The starting design was a nanobody that lay against the sulfur carrier subunit of molybdopterin synthase from Chloroflexota, touching it mainly through CDR2 and CDR3.

Target sequence: MIKITIKFFAKIKEDIGHNEIELLLKSPTRISKVLEIISKDFGVDINSRKNYMYAKNLEYCKTSEILEDKDELAIIPPVSGGNQ

Starting nanobody: EVQLVESGGRLVRTGGSLRLSCAASGFTSSIDSVGWFRQAPGKEREVVAAIGVSDGDTWHADSVKGRFTISRDNAKNTVYLQMNSLKPEDTAVYYCAADVRNTLSLRNPSYWGQGTQVTVSS

Folding the sequences together gives this model.
């Protein structure tokens, strides 16, 4: 089991209703699985949308990457808008 | 729905041991994970340990690793926190919390107990 912090920005922050959350997850867990869990829990579609970016510990990353204990995941929607 | 009742909190000396219990009742089949949290005066509530119901996978905060052990008795619907080598900084109200998801939300778990006070004297 791992503890991670998830940070939300721009519209996704508004949709989720929190700047950040902490989760305890089964290990190993991929970022893509975390996006599924959050999407279901909050009723918000954040599953690997085109033009969304993700950063693990301040480094841009792919959703196929594995999370480790104490990792920080940022979910960054497009700031210029217009693309789903 | 689900009720959680903590017990076992008391005054102990530094270096002592204590076991906390969290008894679950009601619709307990919905519970996926259980965690122990603590809140010291003037501090934010923090998670100290957690256990997954289905796989028994555990997590412990660095501040308690090697001293605290979370465990579960499935037959009794009870989760324990064995606390050894207690220090004054372990003084807090200890809460159990449960979640019905594949995760334990550290901000807003599904259910909370009422808390049990642990005081560690020098």
């Amino acid at each position: 089991m791992i503890k991670i912090t998830i940070k939300f920005f721009a519209k996704i922050k508004e949709d989720i209703g929190h700047n950040e959350i902490e989760l305890l997850l089964k290990s190993p867990t991929r970022i893509s699985k975390v996006l599924e869990i959050i999407s279901k829990d909050f009723g918000v579609d954040i599953n690997s949308r085109k033009n969304y970016m993700y950063a693990k510990n301040l480094e841009y990353c792919k959703t196929s990457e594995i999370l480790e204990d104490k990792d920080e995941l940022a979910i960054i929607p497009p700031v210029s808008g217009g693309n789903q | 729905e689900v009720q959680l009742v903590e017990s076992g909190g008391r005054l102990v000396r530094t270096g002592g041991s204590l076991r906390l219990s969290c008894a679950a009742s009601g619709f307990t089949s919905s519970i996926d994970s259980v965690g122990w949290f603590r809140q010291a005066p003037g501090k934010e509530r923090e998670v100290v340990a957690a256990i997954g119901v289905s796989d028994g996978d555990t997590w412990h905060a660095d501040s308690v690793k090697g001293r605290f052990t979370i465990s579960r008795d499935n037959a009794k619907n009870t989760v324990y926190l064995q606390m050894n080598s207690l220090k004054p900084e372990d003084t807090a109200v200890y809460y159990c919390a449960a979640d019905v998801r594949n995760t334990l939300s550290l901000r807003n778990p599904s259910y909370w107990g009422q808390g049990t006070q642990v005081t560690v004297s020098s």

All structures and outcomes described here were computed, not measured in an experiment. Residues are numbered sequentially along each chain, not by an antibody scheme.

In CDR3, L104 and L106 made backbone hydrogen bonds to L24 and E22 of a target strand. Nearby, T103 rested against target L25 and I37, R101 formed a salt bridge with target D41, and R107 hydrogen-bonded to target H18. In CDR2, D57 and W59 met the target's N-terminal end, while framework residue D62 paired with target K70. This design served as the first lead.

Engineered into the starting design, the D57I and L106Y mutations were predicted to loosen binding greatly. D57 had hydrogen-bonded to the backbone of target M1, and L106 had fitted against target K3, E22 and L24. The variant could not be placed reliably on the target. Either the lost polar group or the bulkier ring might have been responsible.

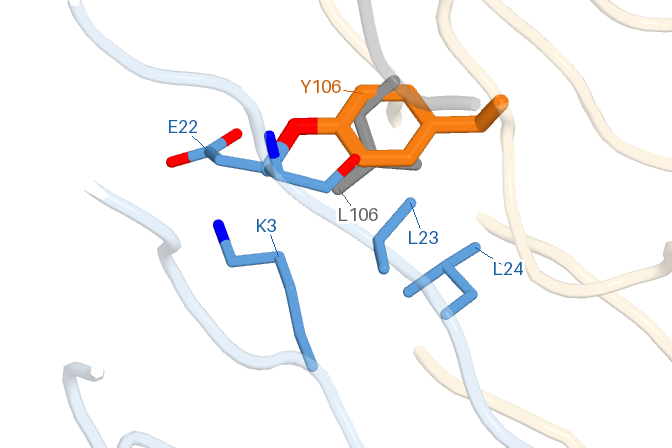
The L106Y mutation beside target K3, E22, L23 and L24, with the old side chain in gray, the new one in orange and target residues in blue. Dashes in these pictures mark polar contacts in a single prediction; a bond that most other predictions lack is treated as absent in the text.

Predicted binding after N102E, in CDR3, remained comparable. The asparagine had only grazed target L24, whereas glutamate formed a salt bridge with target K33 and leaned on I37 of the same helix. Binder D32 also gained a salt bridge with target K26. Exposed charge pairs may barely repay the cost of shedding water, and the lead was unchanged.

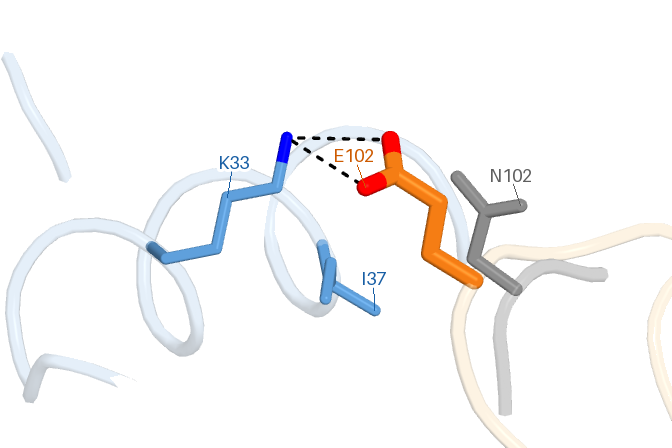
The N102E mutation with target K33 and I37.

The CDR2 mutation W59M made the nanobody a far worse predicted binder. Tryptophan had spanned target M1, I2, K3 and L24 and hydrogen-bonded to target D69. With methionine, no dependable binding geometry emerged, probably because a thin, flexible chain replaces neither the broad ring nor its hydrogen bond donor.

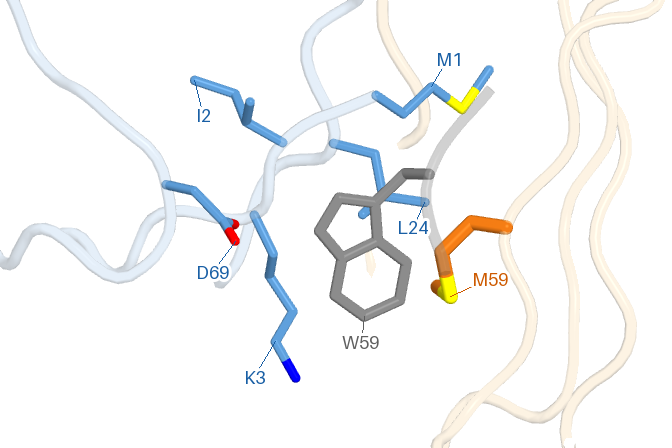
The W59M mutation with target M1, I2, K3, L24 and D69.

Introduced into CDR3 of the current lead, S105Y tightened modelled binding greatly. Serine had scarcely reached target E22 and L23. Tyrosine lay against target I21, L23, I38, D41 and F42 and hydrogen-bonded to D41, although binder T103 lost touch with target I37. The ring apparently filled a hydrophobic groove between strand and helix. This variant became the current lead.

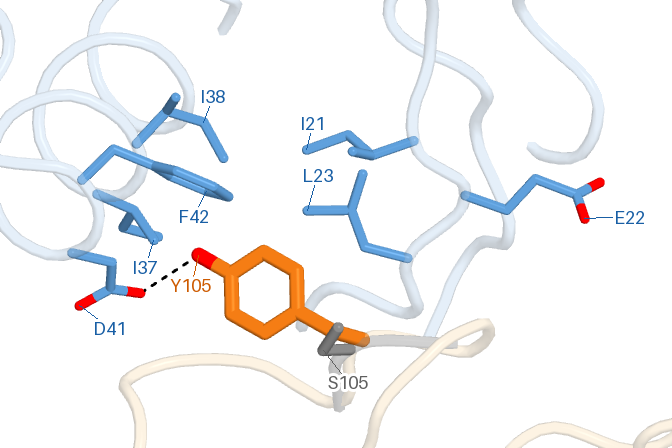
The S105Y mutation with target I21, E22, L23, I37, I38, D41 and F42.

Computed binding after R107K, also in CDR3, stayed about the same. In the current lead, arginine only brushed target H18, and lysine found no lasting partner, while binder T103 regained target I37. Position 107 seemed to contribute little, and the mutation was not kept.

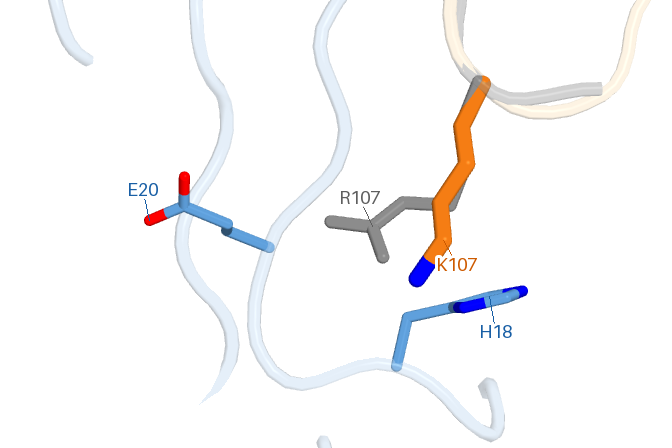
The R107K mutation with target H18 and E20.

Together, G52R in CDR2 and Y105G made the expected binding far worse. G52 had made only glancing contact with target M1, and the variant had no trustworthy placement. Removing the tyrosine presumably emptied the groove, but crowding by the new arginine could also have contributed.

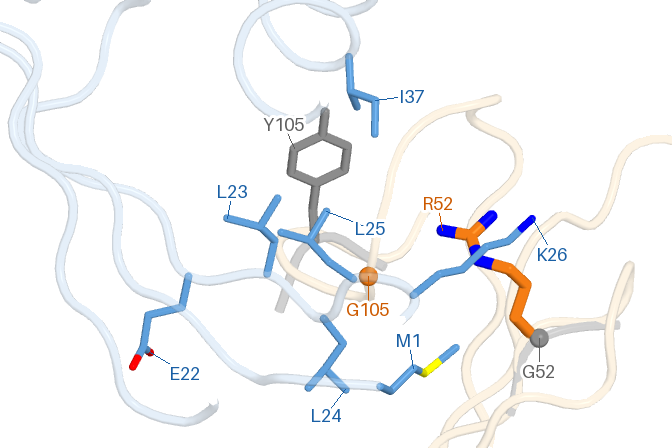
The Y105G and G52R mutations laid onto the earlier design's pose, with target M1, E22 to K26 and I37.

Built into the current lead, L104P and R107K were predicted to weaken binding sharply. Proline kept a backbone hydrogen bond with target L24 but lost leucine's packing against it, and binder Y105 lost contact with target I38. K107 merely skimmed target E22. Because R107K alone had changed little, the short, rigid proline was the likelier cause.

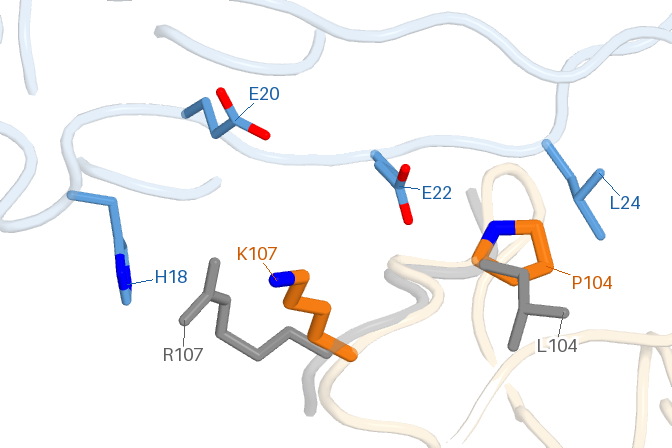
The L104P and R107K mutations with target H18, E20, E22 and L24.

Modelled binding after D57T and Y105L deteriorated severely, and the complex could not be positioned with confidence. Leucine is hydrophobic but lacks tyrosine's reach and its hydroxyl for target D41. That offered a plausible explanation, although the simultaneous change beside target M1 prevented a firm assignment.

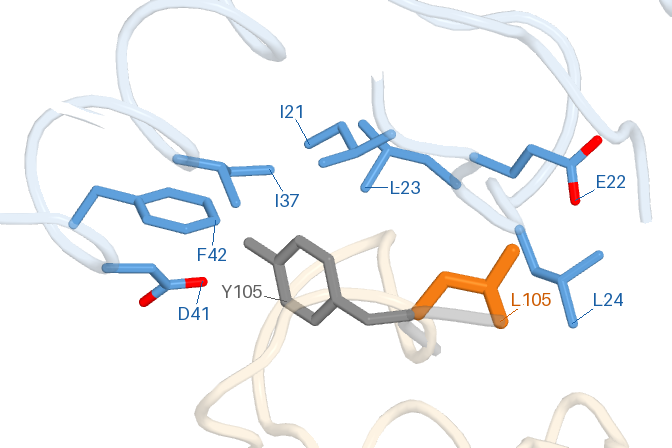
The Y105L mutation with target I21 to L24, I37, D41 and F42.

Pairing D57S with Y105P gave a much poorer predicted binder, again without a reliable placement. Serine might have weakened the contact with target M1, while proline removed the aromatic ring and might have distorted the binder's backbone between its two strand-pairing residues.

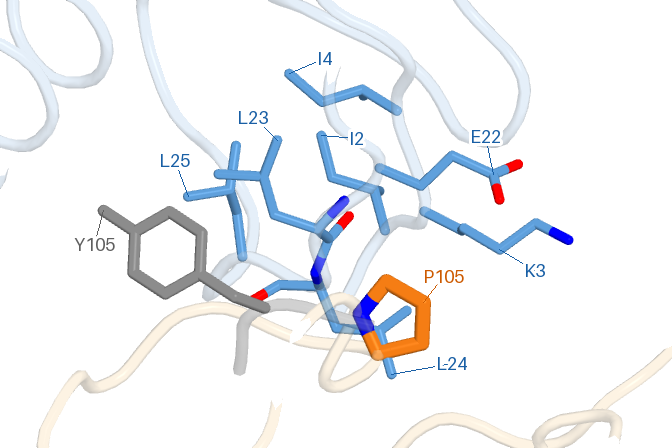
The Y105P mutation laid onto the earlier design's pose, with target I2 to I4 and E22 to L25.

Engineered into the current lead, D57T and N102E tightened predicted binding. Threonine gave up the hydrogen bond to target M1 and only lightly touched target M1 and K26. Glutamate kept the contact that N102 now made with target I37 and added salt bridges to target K33 and K40. An acid suits this lysine-bearing helix, but N102E alone had been neutral in the starting design, so neither mutation could take sole credit. Both were carried forward. The tolerance of T57 here also pointed to Y105L as the earlier liability.

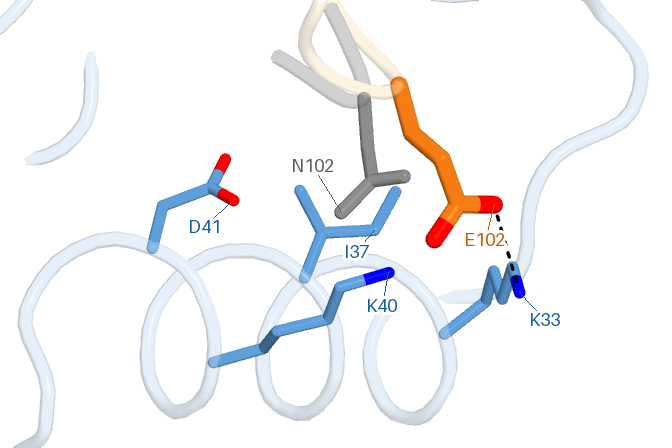
The N102E mutation with target K33, I37, K40 and D41.

Computed binding after D55A in CDR2 and L104V fell steeply. Alanine lost the aspartate's contact with target K26, whereas valine retained both the packing and the backbone bond with target L24. Elsewhere, binder R101 and L106 stopped packing against target D41 and L23, respectively. Lost charge attraction or a loop shifted by the β-branched valine could each account for the decline.

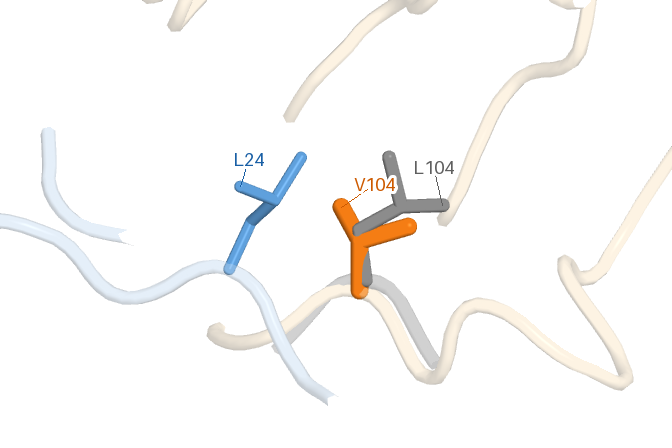
The L104V mutation with target L24.

The CDR2 mutation I51Q made little difference to expected binding. Both side chains hardly reached target M1, suggesting a peripheral position. A new hydrogen bond between binder S54 and target K26 brought no evident benefit, and the current lead stood.

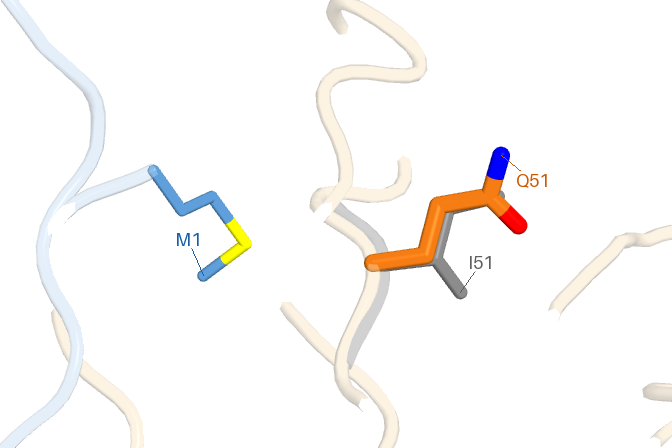
The I51Q mutation with target M1.

Added to the current lead, D32N in CDR1 and L104F roughly preserved modelled binding. Asparagine lost the salt bridge to target K26, while phenylalanine kept both of leucine's interactions with target L24. Binder T103 traded a hydrogen bond for packing against target L25 and I37. The mutations might have been individually mild or might have offset each other, and neither was retained.

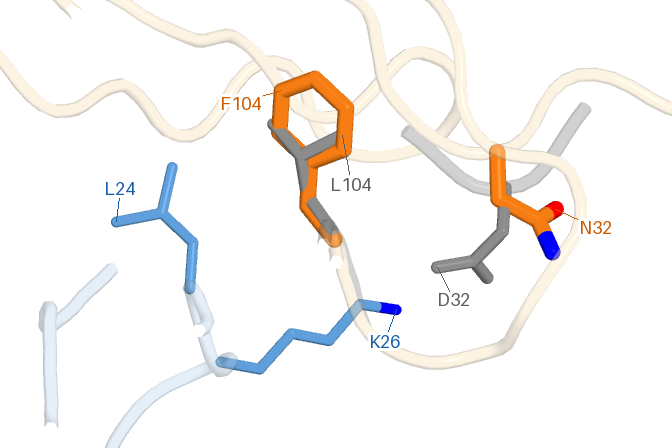
The L104F and D32N mutations with target L24 and K26.

Predicted binding after W59I deteriorated greatly, leaving no credible arrangement of the complex. Like methionine, isoleucine lacks both a flat ring to cover the target's N-terminal residues and a donor for target D69. Hydrophobicity alone therefore seemed insufficient at this position.

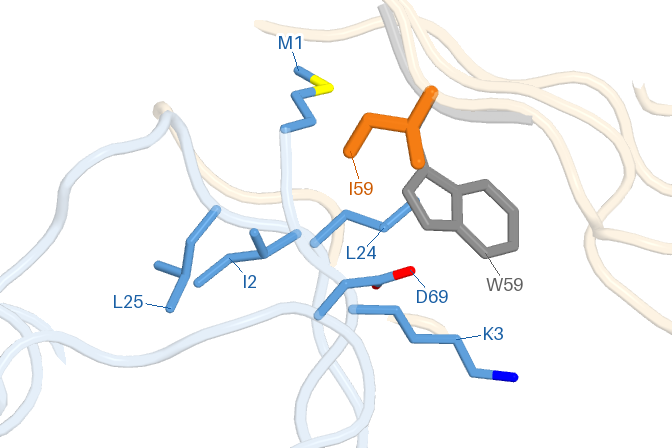
The W59I mutation laid onto the earlier design's pose, with target M1, I2, K3, L24, L25 and D69.

The CDR3 mutation T103A made the nanobody a better predicted binder. Threonine had hydrogen-bonded to the backbone of target L24, whereas alanine nestled against target L23 and L25. Binder A50 gained contact with target M1, although Y105 lost target I21 and I38. The smaller, nonpolar side chain may have let the loop settle more comfortably on the strand. This variant became the current lead.

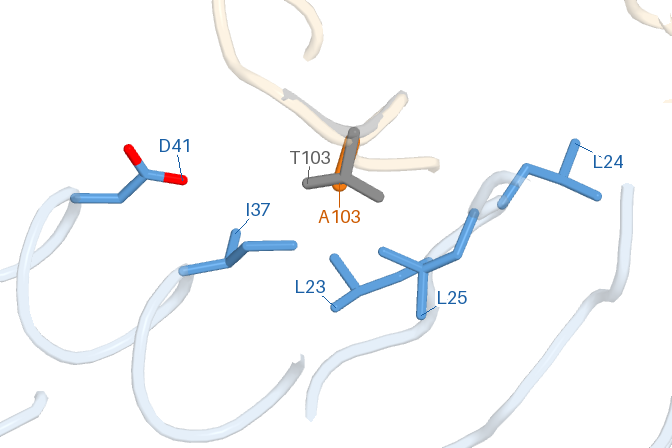
The T103A mutation with target L23, L24, L25, I37 and D41.

Placed in that lead, A103D and L106R were predicted to loosen binding drastically. Both original residues had packed against the strand's leucines, and the variant yielded no convincing placement. Burying charge against this nonpolar surface was probably costly, though the two effects could not be separated.

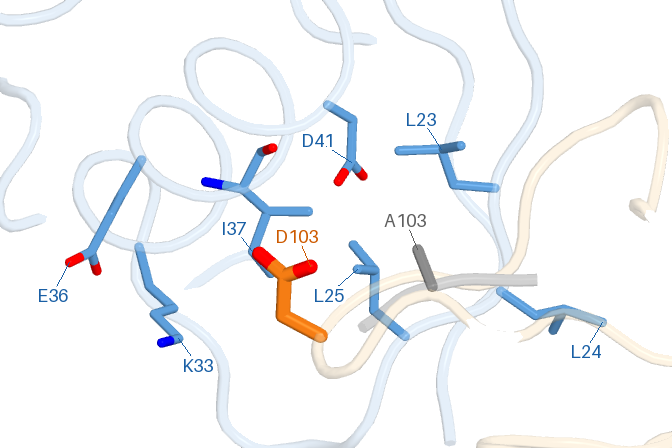
The A103D mutation laid onto the earlier design's pose, with target L23 to L25, K33, E36, I37 and D41.

The best design overall thus carried D57T, N102E, T103A and S105Y. Its interface was modelled with confidence, and it was predicted to bind far better than the start.

Final nanobody: EVQLVESGGRLVRTGGSLRLSCAASGFTSSIDSVGWFRQAPGKEREVVAAIGVSDGTTWHADSVKGRFTISRDNAKNTVYLQMNSLKPEDTAVYYCAADVREALYLRNPSYWGQGTQVTVSS

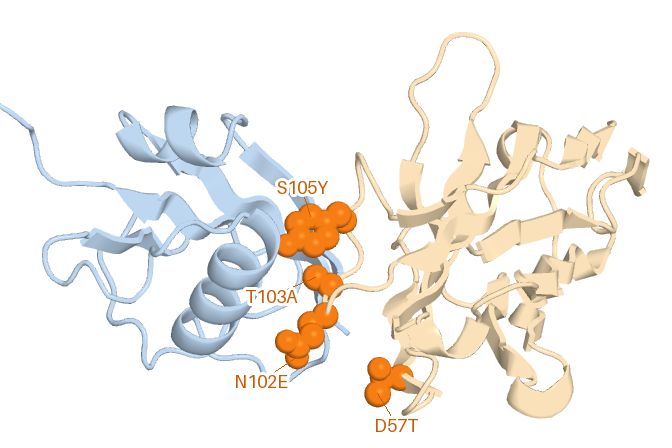
The final complex, with the target in pale blue, the binder in pale orange and the side chains changed from the start as orange spheres.

The predictions favored a binder whose CDR3 backbone paired with target E22 and L24, supported by two aromatic anchors. These were W59, covering the target's N-terminal residues and bonding to its D69, and Y105, lying against target L23 and F42 and bonding to D41. Along the strand they favored a small nonpolar residue at binder position 103 and leucines at 104 and 106, with phenylalanine apparently tolerated at 104. Around this core, binder D32, D62 and E102 faced target K26, K70 and K33, although extra salt bridges did not by themselves ensure a gain. The changes to avoid were aliphatic replacements for W59 and, on the less direct evidence of paired mutations, loss of the ring at 105, proline or valine at 104, tyrosine at 106, and charge at 103 or 106.